Designing a minibinder against a DinB family protein

The target is a DinB family protein from Flavobacteriales.

Target sequence: MCFGHSILKFHIPTFLLETPFDALFVVPDGLNNHIFWNIAHCVATQQLLHYYLTGNDFRVDQKWVELYKKGTFPCFNEEEEDVENLVFILKETSKLLASDYDEGYFAEYKTYSTSFGLELRNIENAIIYNNIHEGIHLGHVMAQRKILLG

Starting binder sequence: NNGPTREQARAFDPELQRLYDRLEALGGNTKALDHLIRLARKMADPATPPEARRKYGQQTIAIAEVFIEALRENGHDELADDVQAFYERVRAA

All structures and binding effects here are computed estimates that only experiments could confirm.

Problem: Does isoleucine in place of the binder's Ala32 raise, lower or preserve predicted binding?

Solution: It raises it. On helix 2, alanine only grazes target Leu17, whereas isoleucine rests against Leu17 and Glu18, probably filling spare room. The binder also gains hydrogen bonds from His35 to the target's Leu17 backbone and from Tyr56 to target Glu81. This candidate becomes the best design so far.

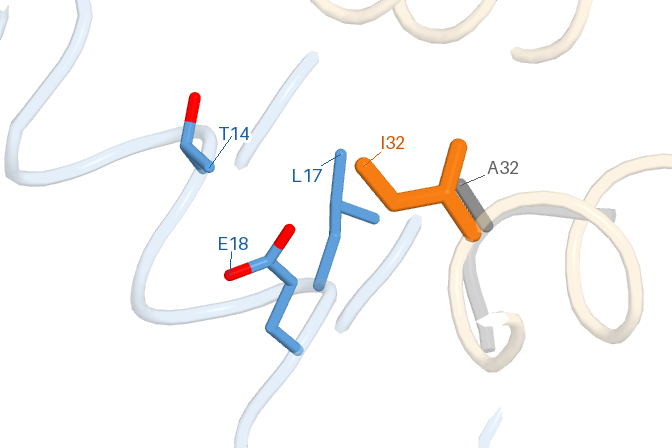
Isoleucine in place of Ala32 near target Leu17 and Glu18, with the old side chain gray, the new one orange and target residues blue. Only one of the repeated predictions is pictured each time, with dashes for its possible hydrogen bonds; a bond that most other predictions lack is treated as absent in the text.

Problem: With phenylalanine in place of Ile63 and threonine in place of Glu69, is predicted binding stronger or weaker?

Solution: Much weaker, and no reliable binding arrangement emerges. Both positions lie on helix 3, where Ile63 contacts target Leu17 and Glu84, and Glu69 just brushes target Lys91. The ring may be too bulky, but the two effects cannot be separated. Neither mutation stays.

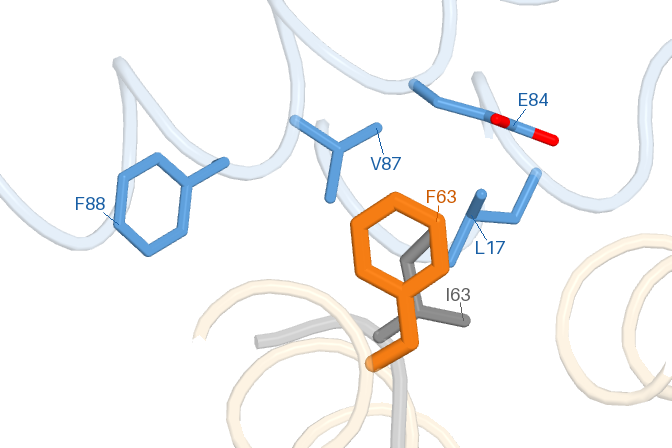
Phenylalanine in place of Ile63, with target Leu17, Glu84, Val87 and Phe88.

Problem: Is leucine in place of Ile63 a predicted gain, loss or wash?

Solution: A wash. The binder shifts, and leucine leaves target Leu17 and Glu84, only skimming Val87. Binder Asn29 forms hydrogen bonds to the target backbone at Leu16 and Leu17, perhaps offsetting the packing that it, Lys31 and Ile32 lose. Isoleucine stays.

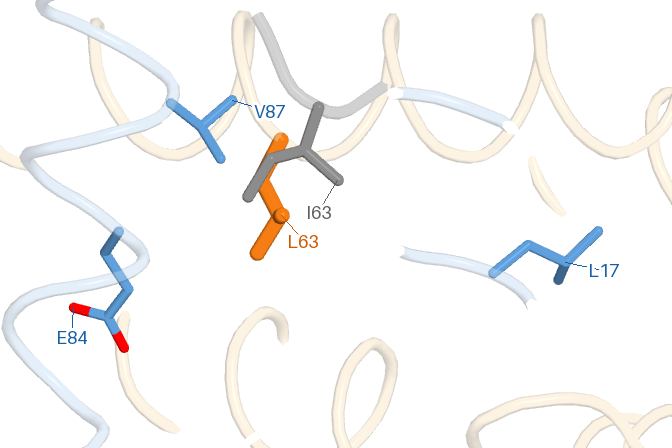
Leucine in place of Ile63, with target Leu17, Glu84 and Val87.

Problem: Do methionine in place of Lys31 and lysine in place of Tyr56 raise, lower or preserve predicted binding?

Solution: They roughly preserve it. On helix 2, methionine keeps lysine's contacts with target Glu18, Thr19 and Pro20. On helix 3, the new lysine trades tyrosine's packing and hydrogen bond with target Glu81 for a salt bridge. Binder His35 loses its bond to the target backbone. Neither mutation is kept.

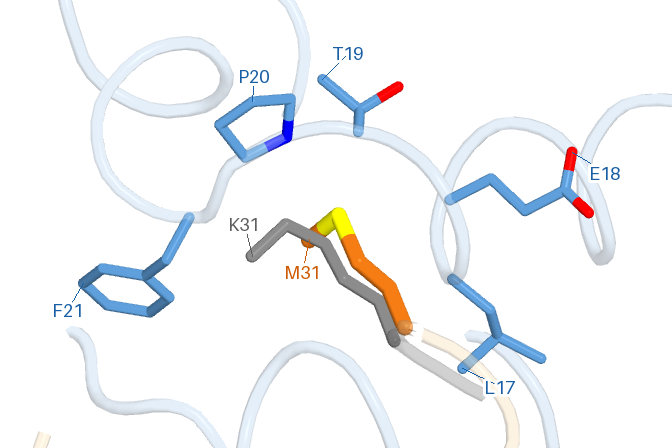
Methionine in place of Lys31, with target Glu18, Thr19 and Pro20.

Problem: With alanine in place of Pro14 and arginine in place of Tyr56, is binding expected to be stronger or weaker?

Solution: Stronger. Arginine lies along target Glu81 as tyrosine did and adds a complementary charge, forming a salt bridge. Binder Lys55 gives up its own bridge to Glu81, and binder Gln59 leaves target Glu84. Position 14, on helix 1, has no lasting target contact either way, though alanine could favor the helix. The credit belongs to the pair, and both carry forward.

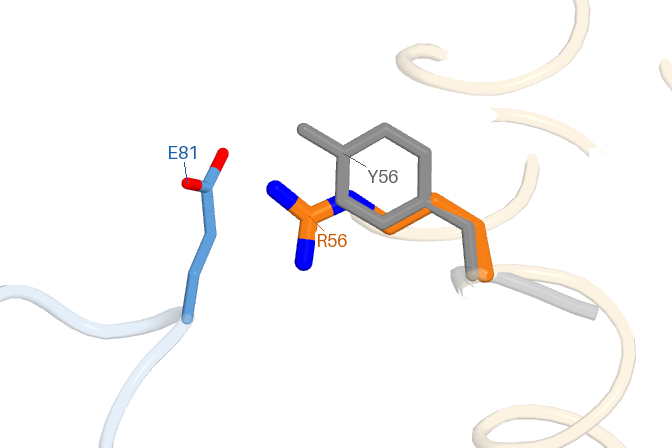
Arginine in place of Tyr56, with target Glu81.

Problem: Gain, loss or wash: what is predicted for arginine in place of Lys31?

Solution: A wash. Lysine contacts target Glu18, and arginine adds a hydrogen bond to its backbone and reaches Pro20. Meanwhile binder Gln59 loses a hydrogen bond to target Asn85. Lysine stays.

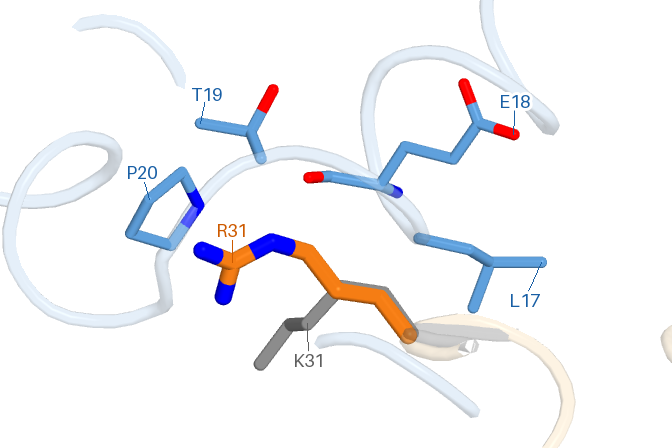
Arginine in place of Lys31, with target Glu18 and Pro20.

Problem: In the best design so far, does leucine in place of Ile63 raise, lower or preserve predicted binding?

Solution: It lowers it sharply. Both side chains touch target Leu17, Glu84 and Val87, and only the bond from binder Gln59 to target Asn85 disappears, so the contacts hardly explain the drop. A mutation tolerated in one design can be costly in another. Isoleucine remains.

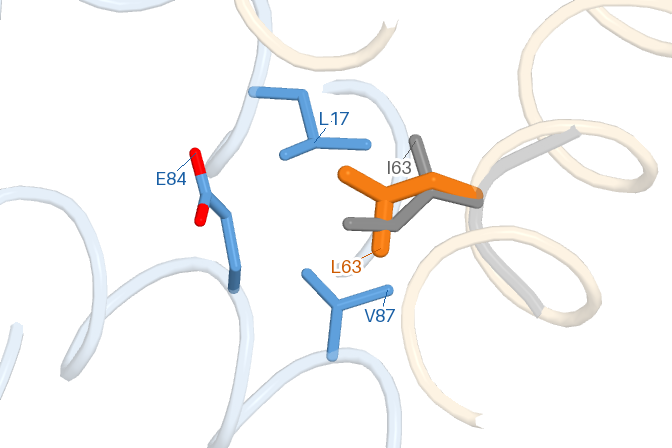
Leucine in place of Ile63, with target Leu17, Glu84 and Val87.

Problem: Do glutamine in place of Ala62 and tyrosine in place of Ile63 make predicted binding stronger or weaker?

Solution: Far weaker, with no dependable placement on the target. On helix 3, Ala62 sits against target Phe88 and Lys91, and Ile63 against Leu17, Glu84 and Val87. Enlarging both plausibly crowds this patch, though neither can be blamed alone. Both are dropped.

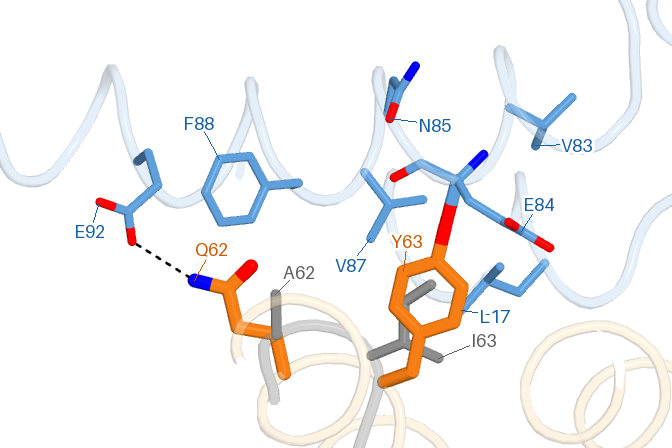
Glutamine in place of Ala62 and tyrosine in place of Ile63, with target Leu17, Glu84, Val87 and Phe88.

Problem: Is methionine in place of His35 a computed gain, loss or wash?

Solution: A large loss, leaving the binder's position uncertain. From helix 2, histidine packs against target Leu17 and Glu84 while hydrogen bonding to Glu84 and the Leu17 backbone. Methionine cannot replace those bonds, which probably explains the result. Histidine stays.

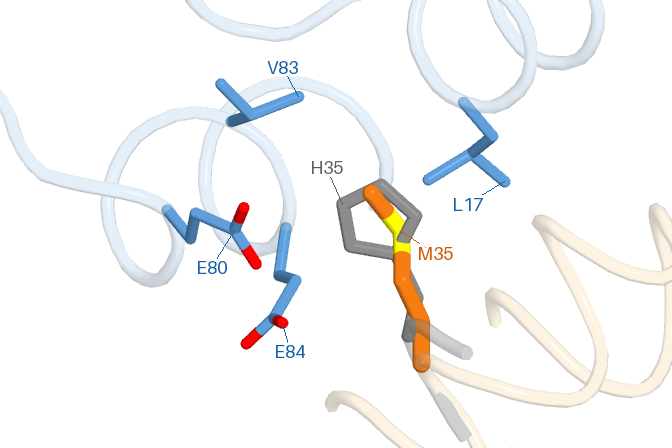
Methionine in place of His35, with target Leu17 and Glu84.

Problem: Does glutamate in place of Asp13 raise, lower or preserve expected binding?

Solution: It raises it. Neither residue at this helix 1 position touches the target consistently, and binder Ile63 even loses contact with target Val87, so the interface offers no explanation. Glutamate's greater preference for helices may help. It joins the best design so far.

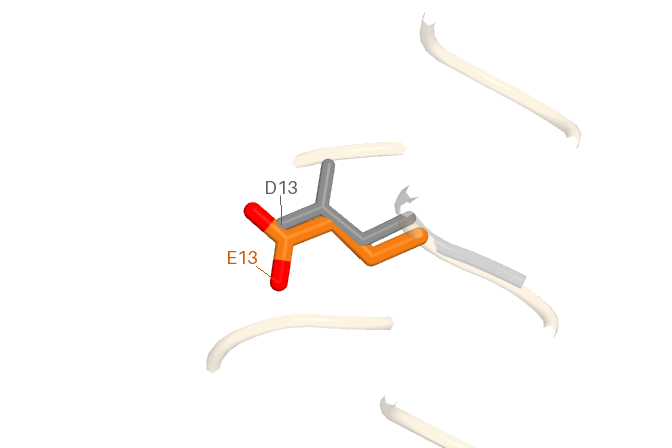
Glutamate in place of Asp13, with no target residue near enough to draw.

Problem: With valine in place of Gln59, is modelled binding stronger or weaker?

Solution: Stronger. On helix 3, glutamine hydrogen bonds to target Asn85 and touches Phe88. Valine gives up that bond but nestles against both Glu84 and Phe88. Compact nonpolar packing seems to be worth more here than the polar link. Valine carries forward.

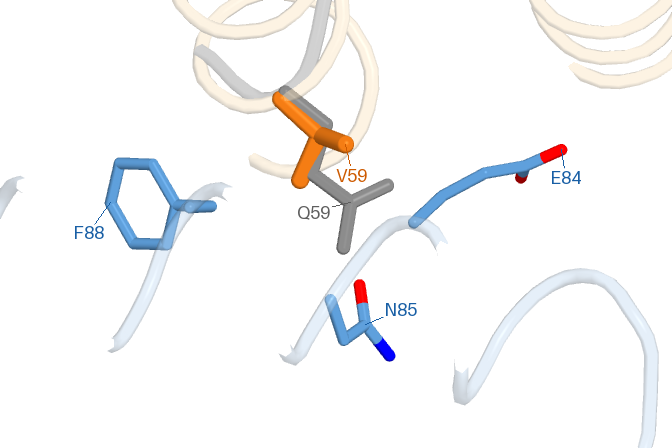
Valine in place of Gln59, with target Glu84, Asn85 and Phe88.

Problem: Taken alone, is glutamine in place of Ala62 a predicted gain, loss or wash?

Solution: A loss. Glutamine keeps alanine's contacts with target Phe88 and Lys91 and adds a hydrogen bond to Glu92, while binder Val66 gains contact with Lys91. These additions do not explain the decline; confining a flexible polar side chain may cost more than it returns. Alanine stays.

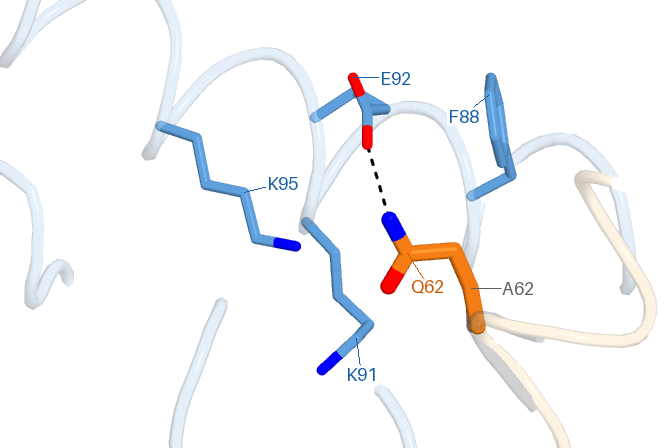
Glutamine in place of Ala62, with target Phe88, Lys91 and Glu92.

Problem: Does lysine in place of Val66 raise, lower or preserve predicted binding?

Solution: It lowers it greatly, and no trustworthy complex is found. Valine, on helix 3, covers target Pro13, Thr14 and Leu17. That largely nonpolar patch is probably a poor home for a long, charged side chain. Valine remains.

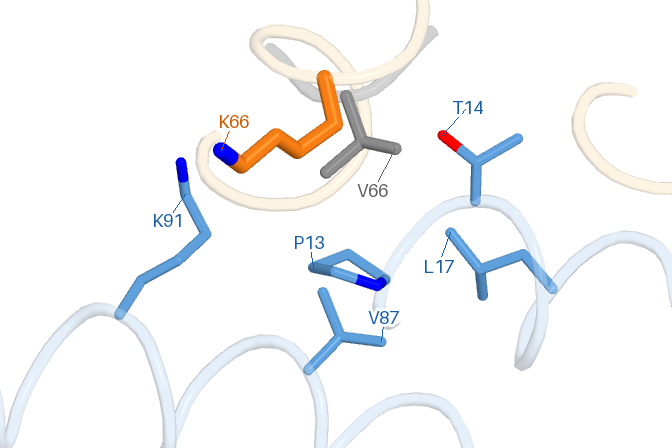
Lysine in place of Val66, overlaid on the earlier design's pose, with target Pro13, Thr14 and Leu17.

Problem: In the best design so far, does arginine in place of Lys31 make predicted binding stronger or weaker?

Solution: Neither; it is about equal. Arginine keeps the contact with target Glu18 and extends to Pro20, this time without a backbone hydrogen bond. The position appears tolerant of long side chains, and lysine is retained.

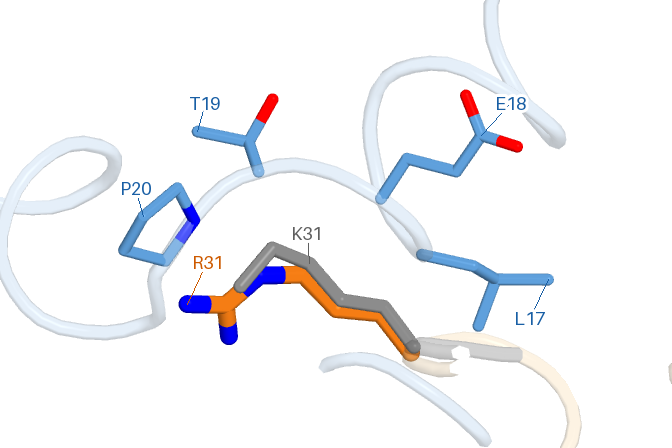
Arginine in place of Lys31, with target Glu18 and Pro20.

Problem: Are serine in place of Ala62 and phenylalanine in place of Ile63 an expected gain, loss or wash?

Solution: A large loss. Serine still meets target Phe88 and Lys91, and phenylalanine adds Val87 to Leu17 and Glu84. Binder Glu65 gains a salt bridge to target Lys95 and binder Val66 reaches target Lys91, but binder Leu39 and Val59 both leave target Glu84. The ring may wedge the surfaces apart, although serine could contribute. Neither is kept.

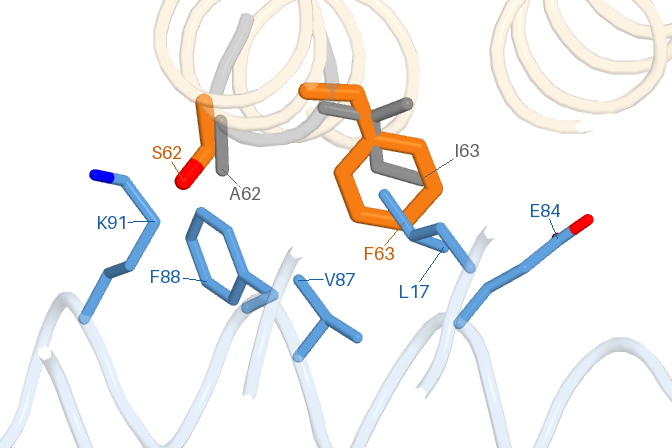
Serine in place of Ala62 and phenylalanine in place of Ile63, with target Leu17, Glu84, Val87, Phe88 and Lys91.

Problem: Does alanine in place of Ile63 raise, lower or preserve computed binding?

Solution: It lowers it. Isoleucine fits against target Leu17 and Glu84, while alanine scarcely reaches Leu17, probably leaving a gap. Alongside the leucine and aromatic candidates, this suggests that both size and shape matter. Isoleucine stays.

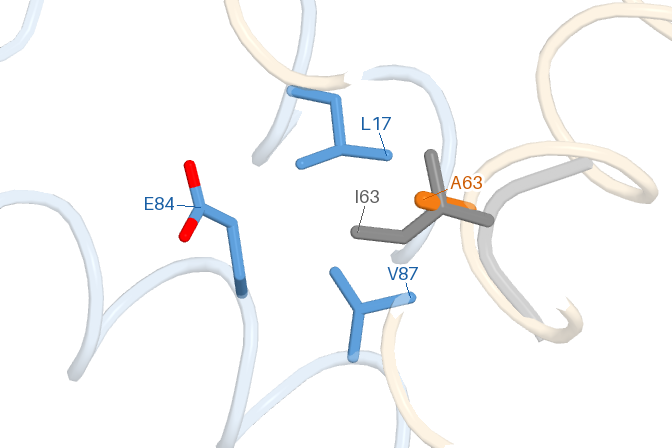
Alanine in place of Ile63, with target Leu17, Glu84 and Val87.

Problem: With phenylalanine in place of Leu39, is predicted binding stronger or weaker?

Solution: Neither; it is about the same. On helix 2, leucine touches target Glu84, and the ring also reaches Glu81, while binder Asn29 loses contact with target Glu18. The extra bulk seems to fit without helping, so leucine stays.

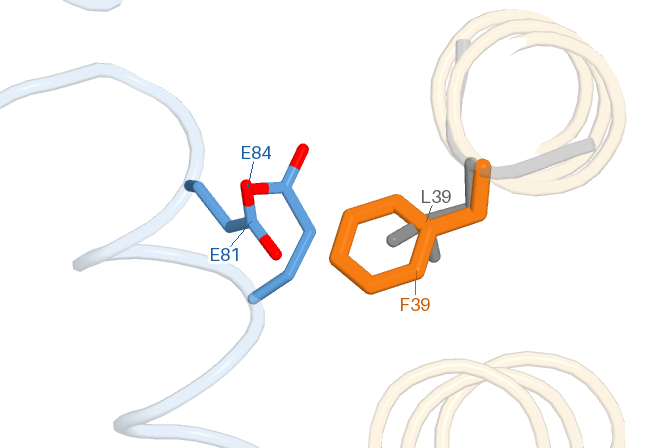
Phenylalanine in place of Leu39, with target Glu81 and Glu84.

The best design overall carries Glu13, Ala14, Ile32, Arg56 and Val59. It is predicted to bind far better than the starting design, with a confidently modelled interface.

Final binder sequence: NNGPTREQARAFEAELQRLYDRLEALGGNTKILDHLIRLARKMADPATPPEARRKRGQVTIAIAEVFIEALRENGHDELADDVQAFYERVRAA

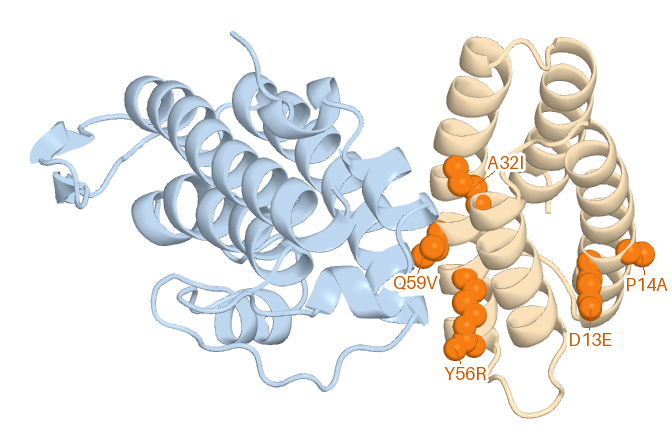
The final complex, with the target pale blue, the binder pale orange and side chains that differ from the start as orange spheres.

What does this target want from a binder? The predictions favor closely fitted aliphatic side chains on helices 2 and 3: Ile32, Ile63 and Val66 around target Leu17, and Val59 and a small Ala62 against target Phe88. Among the polar contacts, they favor keeping His35, which links the target's Leu17 backbone and Glu84. The final model also pairs opposite charges, with binder Arg38, Arg56 and Glu65 meeting target Glu84, Glu81 and Lys91 respectively. Binder positions 31 and 39 accept some variation, and helix 1 may matter without touching the target.

The predictions disfavor methionine at binder position 35, glutamine at 62, lysine at 66 and alanine at 63. Leucine at 63 is unreliable, and every candidate with an aromatic ring there fares badly, though always alongside a second mutation. An added hydrogen bond or contact is not enough by itself to improve predicted binding.